Interviewer: The target is a copper-binding protein from Actinomycetes, possibly just one domain of it: MALAASISMAGVVSGCGSPDSAAPEAPTGPVVQVANMAYAPATLTVTAGDTVTWNFDDRGVTHDVVGVGAAKSVLRSRLMQTGTFTYTFTEPGTYEYTCSLHPEMTGTVVVTP

The starting nanobody, numbered sequentially, is: QVQLVESGGRLVQTGGSLRLSCAASGDTDLIELVGWFRQAPGKEREFVAAIVSRNGETYYADSVAGRFTISRDNAKNTVALQMNSLKPEDTAIYYCAALVDDGSDYYKHYWGQGTQVTVSS

Structure prediction before any mutation:
Amino acid sequence: MALAASISMAGVVSGCGSPDSAAPEAPTGPVVQVANMAYAPATLTVTAGDTVTWNFDDRGVTHDVVGVGAAKSVLRSRLMQTGTFTYTFTEPGTYEYTCSLHPEMTGTVVVTP
Amino acid sequence: QVQLVESGGRLVQTGGSLRLSCAASGDTDLIELVGWFRQAPGKEREFVAAIVSRNGETYYADSVAGRFTISRDNAKNTVALQMNSLKPEDTAIYYCAALVDDGSDYYKHYWGQGTQVTVSS
Repeated sequence: MALAASISMAGVVSGCGSPDSAAPEAPTGPVVQVANMAYAPATLTVTAGDTVTWNFDDRGVTHDVVGVGAAKSVLRSRLMQTGTFTYTFTEPGTYEYTCSLHPEMTGTVVVTP
Repeated sequence: QVQLVESGGRLVQTGGSLRLSCAASGDTDLIELVGWFRQAPGKEREFVAAIVSRNGETYYADSVAGRFTISRDNAKNTVALQMNSLKPEDTAIYYCAALVDDGSDYYKHYWGQGTQVTVSS
């Protein structure tokens, strides 16, 4: 009996969707929590080249990440109740964003060289 | 500027259905998204459903998914919320809101006056 049978203990990886659609990888870089009607931390400082992950977990409340000002053409997630949105910042600058459903929710990513 | 007027709220019995309507006027071509929100006495306003203007994608709060349907009629500049299998917990003032992109750096939000929905047991 070939070993192939045990290989599928990788049932955990049978997703396939690929593209990054197997199991989502755990975030390894800076994380912004989207919870309690807020982005936490509200201001996050990263280095150019860093990938930031927004983790949506506000007990089923729908949010998004949409850039404003300089970030308006840069940050735009789907509306999400759970899951993650990621973006890799390559250019230094200050990137402000908000939730399209909850304008009082605001956040900022500061990207250093 | 965008003005929104809700209509259709009334008293219904548990298990009943009701259709709310939101009529938009003014700079309606600039609307990016129309949503329904609700607020019960003593609670915070909560999201119910939204429809994206450009592609018609719809989104629902978990508490209403499968029971409520949001739809739009661009010819009439209206967005409707069909509410089926109503429960006493759905009792609230329902608000229509629009997210508007007028070209400035920040999005604008416009709200209607609200319409009362009461679901009796």

Designer: Every structure and effect on binding here is a computed prediction, with nothing measured.

Interviewer: The first step is D105M+Y107H, in the binder's CDR3. D105 shares a backbone hydrogen bond with target G69; Y107 lies against target V66 and K72 and hydrogen-bonds to R76. If I can only afford variants that improve binding, does this qualify?

Designer: It doesn't; predicted binding goes down. The variant has no reliable placement on the target, and either mutation could be responsible.

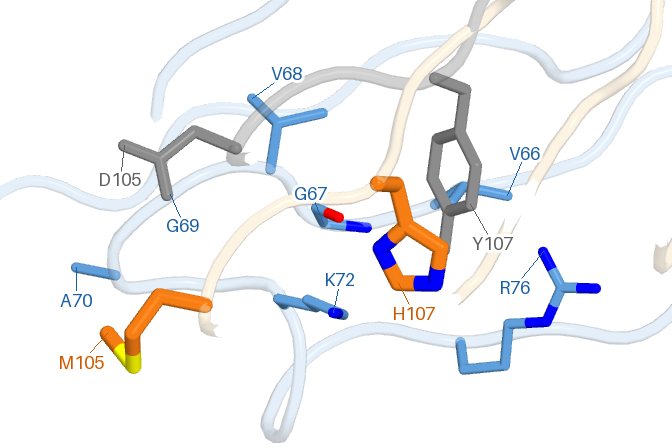
D105M+Y107H near target V66, G69, K72 and R76, with old side chains gray, new ones orange and target residues blue. Dashes in these pictures mark polar contacts in a single prediction; the text counts only contacts that most of the models share.

Interviewer: Is binding worse or better with Y107V alone, replacing that same tyrosine?

Designer: Worse, the prediction says, again without a dependable binding position. Valine probably cannot span the target surface that the ring covers, and it has no hydroxyl for hydrogen bonding.

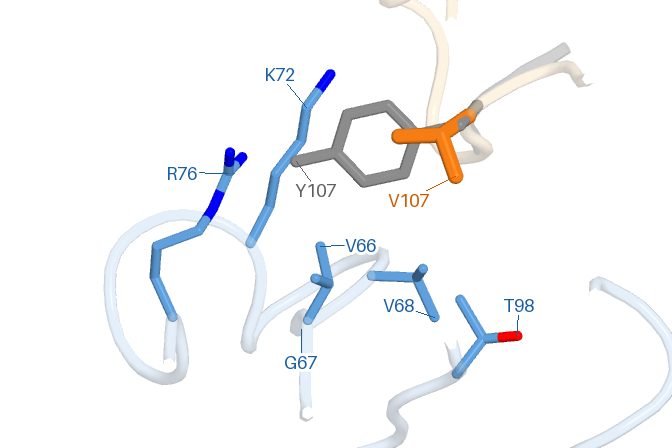
Y107V beside target V66, K72 and R76.

Interviewer: Where does L33N+D105S stand? L33, in CDR1, touches target L101, and D105 meets target G69.

Designer: Behind the starting design in predicted binding, with its placement uncertain. Polar asparagine may be a poor partner for the target's leucine, but I can't separate the two mutations.

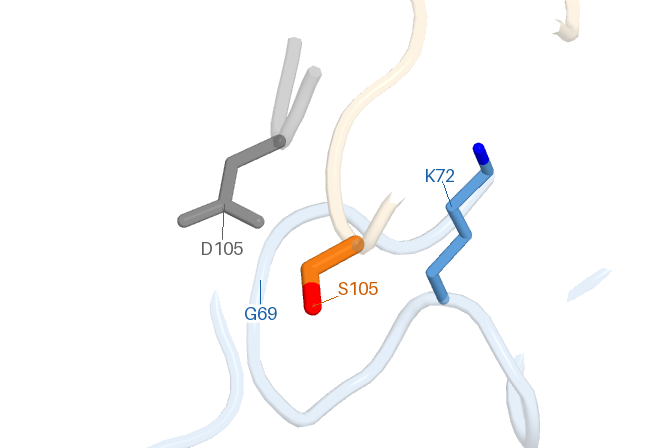
D105S near target G69 and K72.

Interviewer: D101, in CDR3, forms a salt bridge with target K72. Is D101W an upgrade?

Designer: No, it's a predicted downgrade, and no convincing complex emerges. Tryptophan removes the lysine's negative partner and adds considerable bulk; either could hurt.

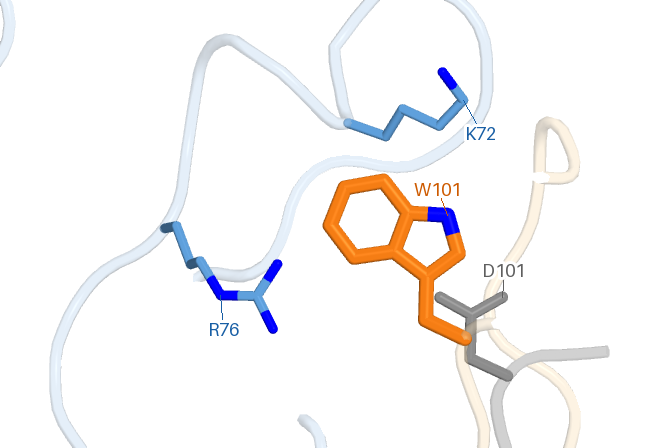
D101W near target K72 and R76.

Interviewer: Rank L30G+D105E against the starting design. L30, in CDR1, has no lasting target contact, while D105 has that backbone bond to target G69.

Designer: They look equivalent in predicted binding, so we keep the original. E105 retains the bond, which needs no particular side chain, although its packing against G69 goes, as does binder L33's against target L101.

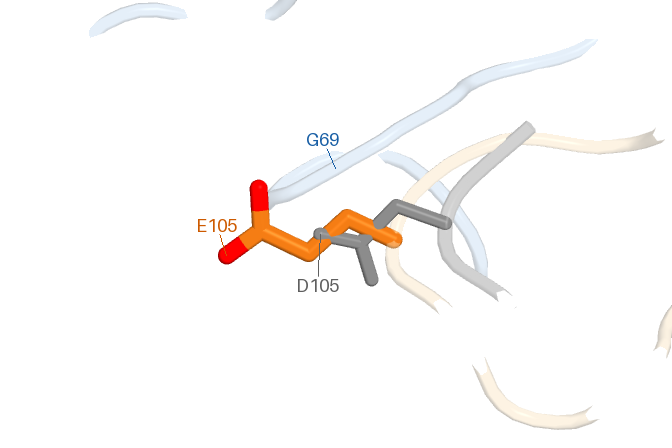
D105E beside target G69.

Interviewer: Next is V34M+Y59N. V34, in CDR1, makes no consistent target contact; Y59, in CDR2, rests against target L79. Does this earn a place in my budget?

Designer: It does; predicted binding goes up, making this the best design so far. N59 still touches target L79 and now also contacts and hydrogen-bonds to T62. A small amide may suit that partly polar patch. M34 stays off the target, but could contribute indirectly.

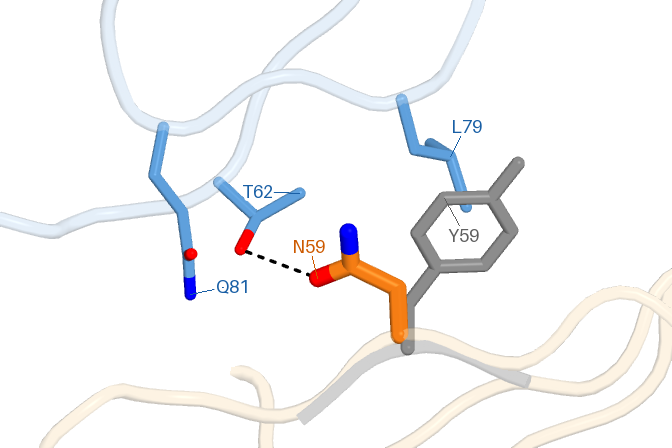
Y59N among target T62, L79 and Q81.

Interviewer: Building on that, is G103S+Y107V worse or better? G103, in CDR3, only grazes target K72. Y107 covers target V66, V68 and K72 and bonds to R76.

Designer: Far worse in the prediction, with no trustworthy placement. Y107V already hurt alone, so losing the ring is a plausible cause; serine's share is unknown.

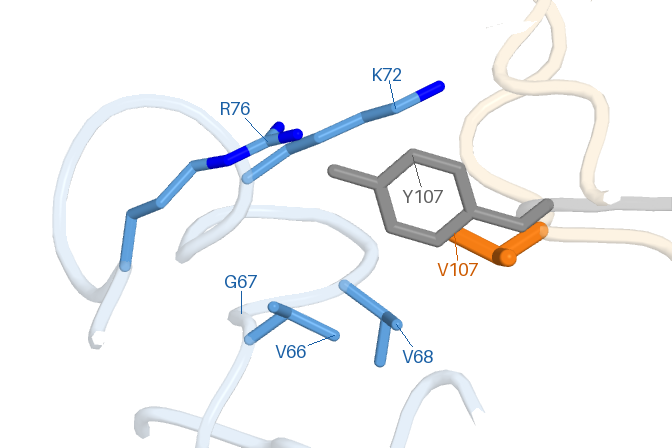
Y107V overlaid on the earlier design's pose, near target V66, V68, K72 and R76.

Interviewer: E57, in CDR2, forms a salt bridge with target R78, as D101 does with target K72. Where does E57V+D101N stand?

Designer: Far behind the best design so far in predicted binding, and its position is unresolved. Removing two acids probably leaves this positively charged surface poorly matched, though their individual costs are unclear.

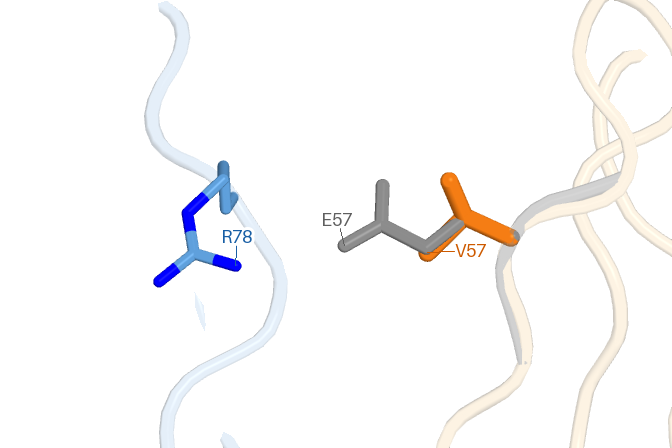
E57V overlaid on the earlier design's pose, beside target R78.

Interviewer: Is N59L an upgrade? It replaces the asparagine that bonds to target T62 and touches L79.

Designer: No, it's a large predicted downgrade, with no credible binding arrangement. Leucine is similar in size but its side chain cannot hydrogen-bond, suggesting that this site needs the polar amide.

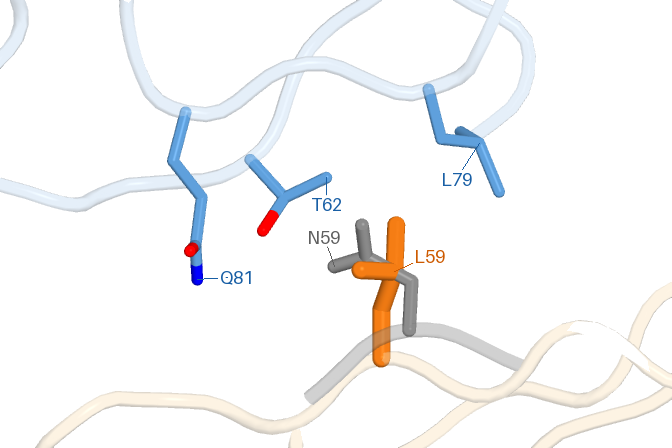
N59L near target T62, L79 and Q81.

Interviewer: Rank D105T against the best design so far, where D105 still touches target G69 and bonds to its backbone.

Designer: The variant is predicted to bind far more strongly, so we carry it forward. T105 keeps the backbone bond, and the gains appear nearby: binder D101 now presses against target K72, while Y107 reaches target T98 and bonds to G67's backbone. Binder D62 loses contact with target G60. Threonine's branched side chain may favor a loop shape that seats its neighbors better.

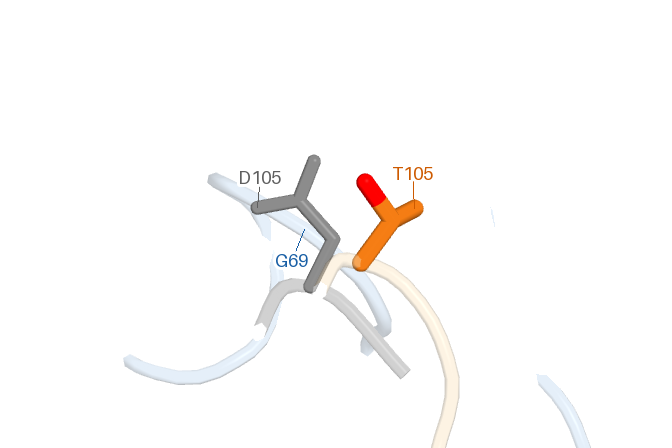
D105T beside target G69.

Interviewer: N59 now bonds to target T62, Q81 and L79's backbone. L99, in CDR3, touches target S100. Would N59R+L99E qualify for my budget?

Designer: It wouldn't; predicted binding drops sharply, and the binder sits differently. R59 forms a salt bridge with target D64 and contacts L79, S100 and L101, but approaches positively charged R76. E99 touches target V61 and bonds to T62. These new contacts apparently cannot make up for the original arrangement.

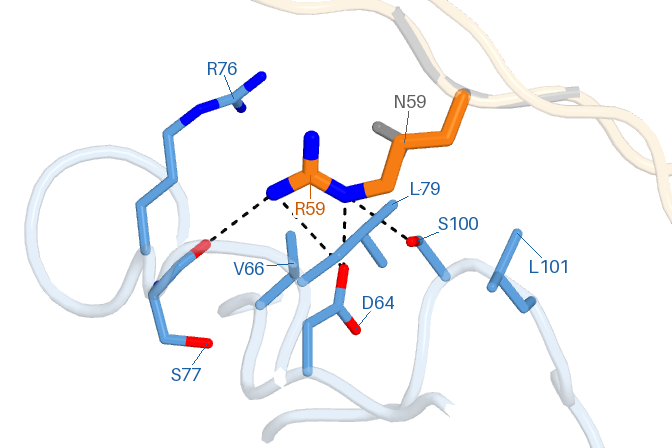
N59R with the old binder overlaid on the new pose, near target D64, R76, L79, S100 and L101.

Interviewer: E32, in CDR1, has a salt bridge to target R76. Is binding worse or better with E32F?

Designer: Worse, as modelled. The phenylalanine only skims target R76 and S100, so it appears to give up a charge pair for little packing.

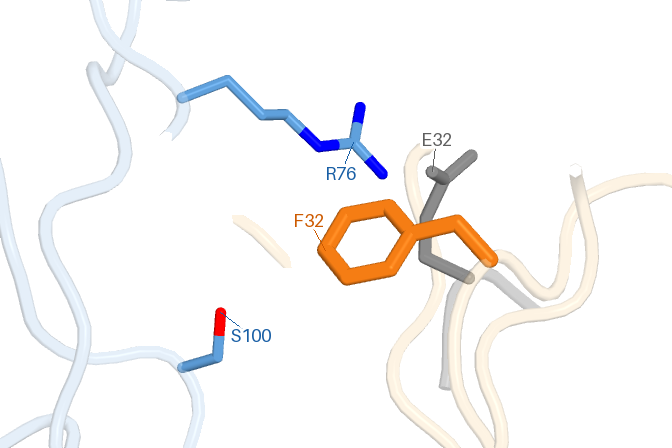
E32F near target R76 and S100.

Interviewer: Where does Y107W+H109D stand? Y107 covers target V66, V68, K72 and T98 and bonds to G67. H109, also in CDR3, touches target P103 and bonds to S100's backbone.

Designer: Far behind in predicted binding, with no reliable placement. Tryptophan may be too large, or aspartate may poorly replace a ring lying against proline; this pair can't tell us which.

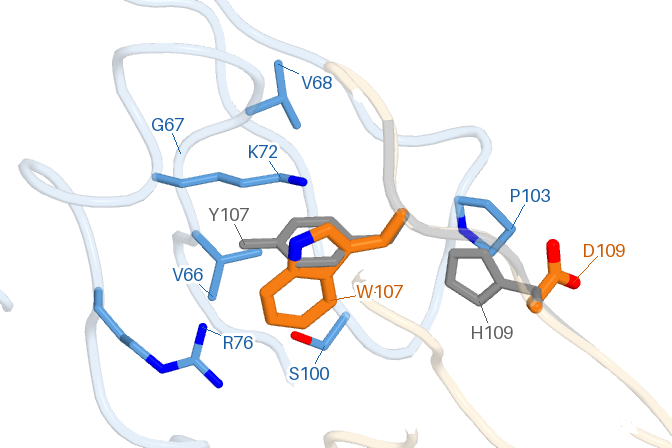
Y107W+H109D overlaid on the earlier design's pose, near target V66, V68, K72, S100 and P103.

Interviewer: Back to E32 and its salt bridge with target R76: is E32L an upgrade?

Designer: No, it's a predicted sideways move, so E32 stays. Leucine hardly reaches target R76, but binder T105 gains contact with target G69, and binder R54 is no longer close to R76's like charge. The salt bridge therefore seems dispensable, and its loss alone cannot explain the phenylalanine result.

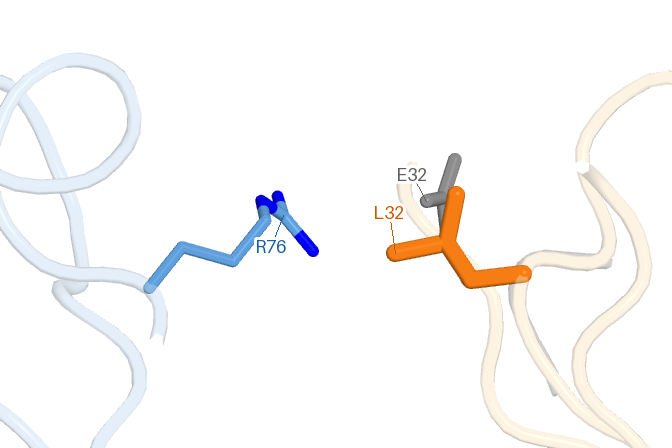
E32L beside target R76.

Interviewer: Rank S53A+N59Y against the best design so far. S53, in CDR2, has no regular target contact; N59 bonds to target T62, L79 and Q81.

Designer: The best design so far is predicted to bind much more strongly. A53 stays off the target. Y59 touches target T62 and L79 and bonds to R78 and L79's backbone, but the T62 and Q81 bonds disappear. Binder D101, Y106 and Y107 also lose contacts. The larger ring may disturb the whole fit, although S53A could contribute.

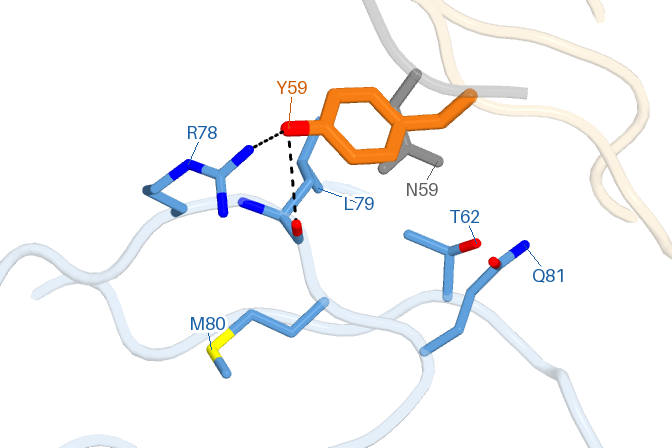
N59Y among target T62, R78, L79 and Q81.

Interviewer: S104, in CDR3, bonds through its backbone to target K72, and Y107 covers the patch around target V66 and V68. Is S104G+Y107S worth my budget?

Designer: It isn't; predicted binding falls steeply. G104 keeps the backbone bond, but S107 merely brushes target K72. Binder D62 gains contacts with target G60 and Q81, while N59 loses its bond to Q81 and Y106 its packing against target E96. The missing ring is the likeliest cause, though glycine may also loosen the loop.

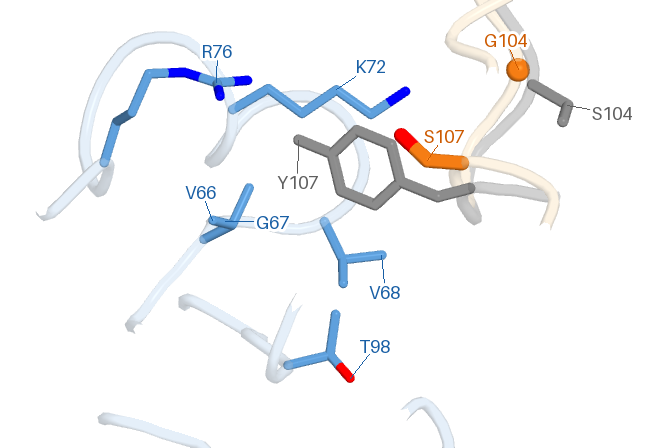
S104G+Y107S near target V66, V68, K72 and T98.

Interviewer: Is L99I+D101N worse or better? L99 touches target S100, and D101 lies against target K72, forming their salt bridge.

Designer: Predicted binding is worse. I99 scarcely reaches target S100. N101 still touches K72, but offers a neutral hydrogen bond in place of the charge pair. Either loss could matter.

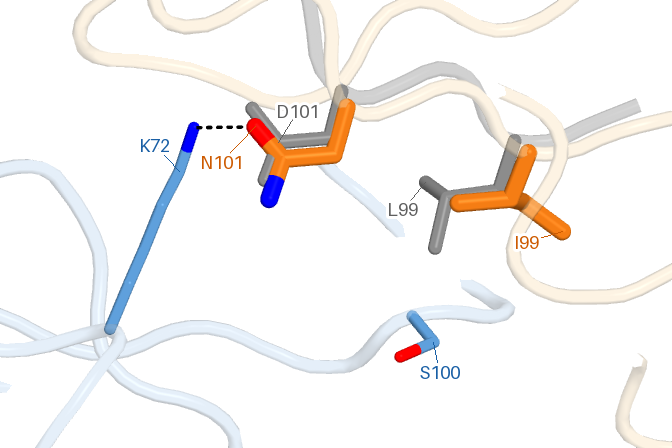
L99I+D101N near target K72 and S100.

Interviewer: Where does S104T+Y106R stand? S104 has its backbone bond to target K72. Y106, also in CDR3, lies against target V68 and E96 and hydrogen-bonds to E96.

Designer: Far behind, by the prediction. T104 keeps its bond, but R106 makes only glancing contact with target V68, K72 and E96, and binder Y107 loses its bond to target G67. Arginine might seem suited to a glutamate, yet no salt bridge appears. The tyrosine's flat ring probably fits better, though T104 may share the blame.

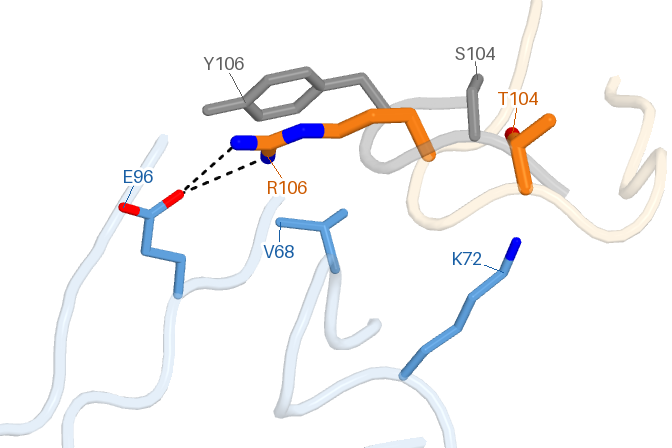
S104T+Y106R near target V68, K72 and E96.

Interviewer: Is L30G+L99K an upgrade? L30 has no persistent target contact, and L99 rests against target S100.

Designer: Yes, it's a predicted upgrade, and we keep both. K99 retains contact with target S100 and adds a hydrogen bond to it, plausibly because lysine combines a long hydrocarbon stem with a polar tip. G30 stays off the target. It appeared earlier in a pair that changed little, but neither mutation was tried alone.

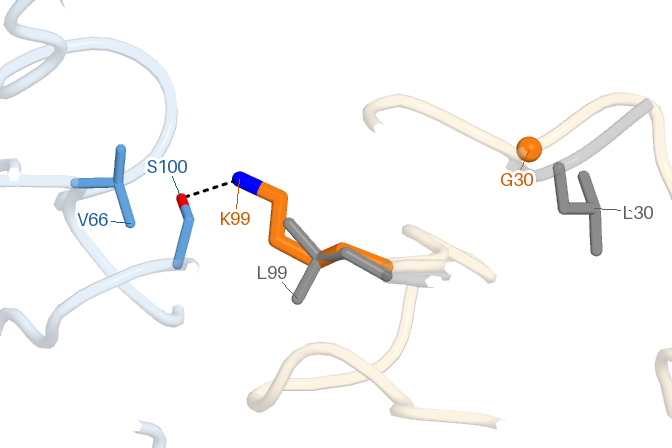
L30G+L99K, with target V66 and S100 drawn.

Interviewer: Which design comes out best overall?

Designer: The one carrying L30G+V34M+Y59N+L99K+D105T, with a confidently modelled interface and far better predicted binding than the start: QVQLVESGGRLVQTGGSLRLSCAASGDTDGIELMGWFRQAPGKEREFVAAIVSRNGETNYADSVAGRFTISRDNAKNTVALQMNSLKPEDTAIYYCAAKVDDGSTYYKHYWGQGTQVTVSS

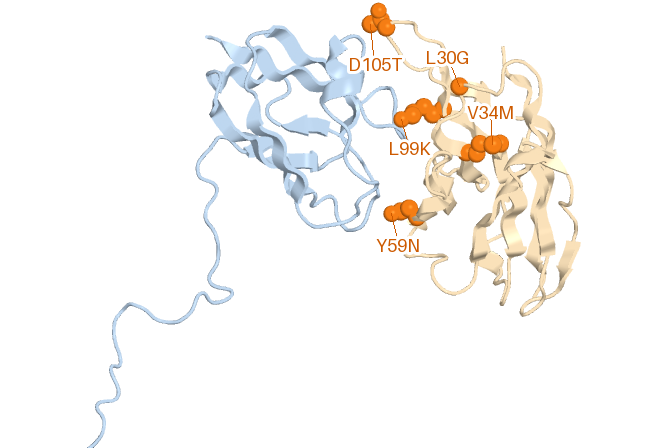
The whole final complex, with the target pale blue, the binder pale orange and side chains that differ from the start as orange spheres.

Interviewer: What does this target want from a binder?

Designer: The predictions favor a closely fitted CDR3. That means tyrosines at 106 and 107 over target V66, V68, E96 and T98, aspartate at 101 against target K72, and threonine at 105, whose backbone meets target G69. Lysine at 99 suits target S100, with its credit shared with G30.

In CDR2, they favor a small amide at 59, bonding to target T62, L79 and Q81. The best design also keeps E57 paired with target R78, H109 against target P103, and hydrophobic L33, F37 and F47 over target L79 and L101, though none of these was changed alone.

They argue against shrinking Y107, putting leucine at 59, or placing bulky aromatics at 32 or 101. More tentatively, since the evidence comes from paired mutations, avoid large side chains at 59, arginine at 106, and neutralizing the acids that face target K72 and R78.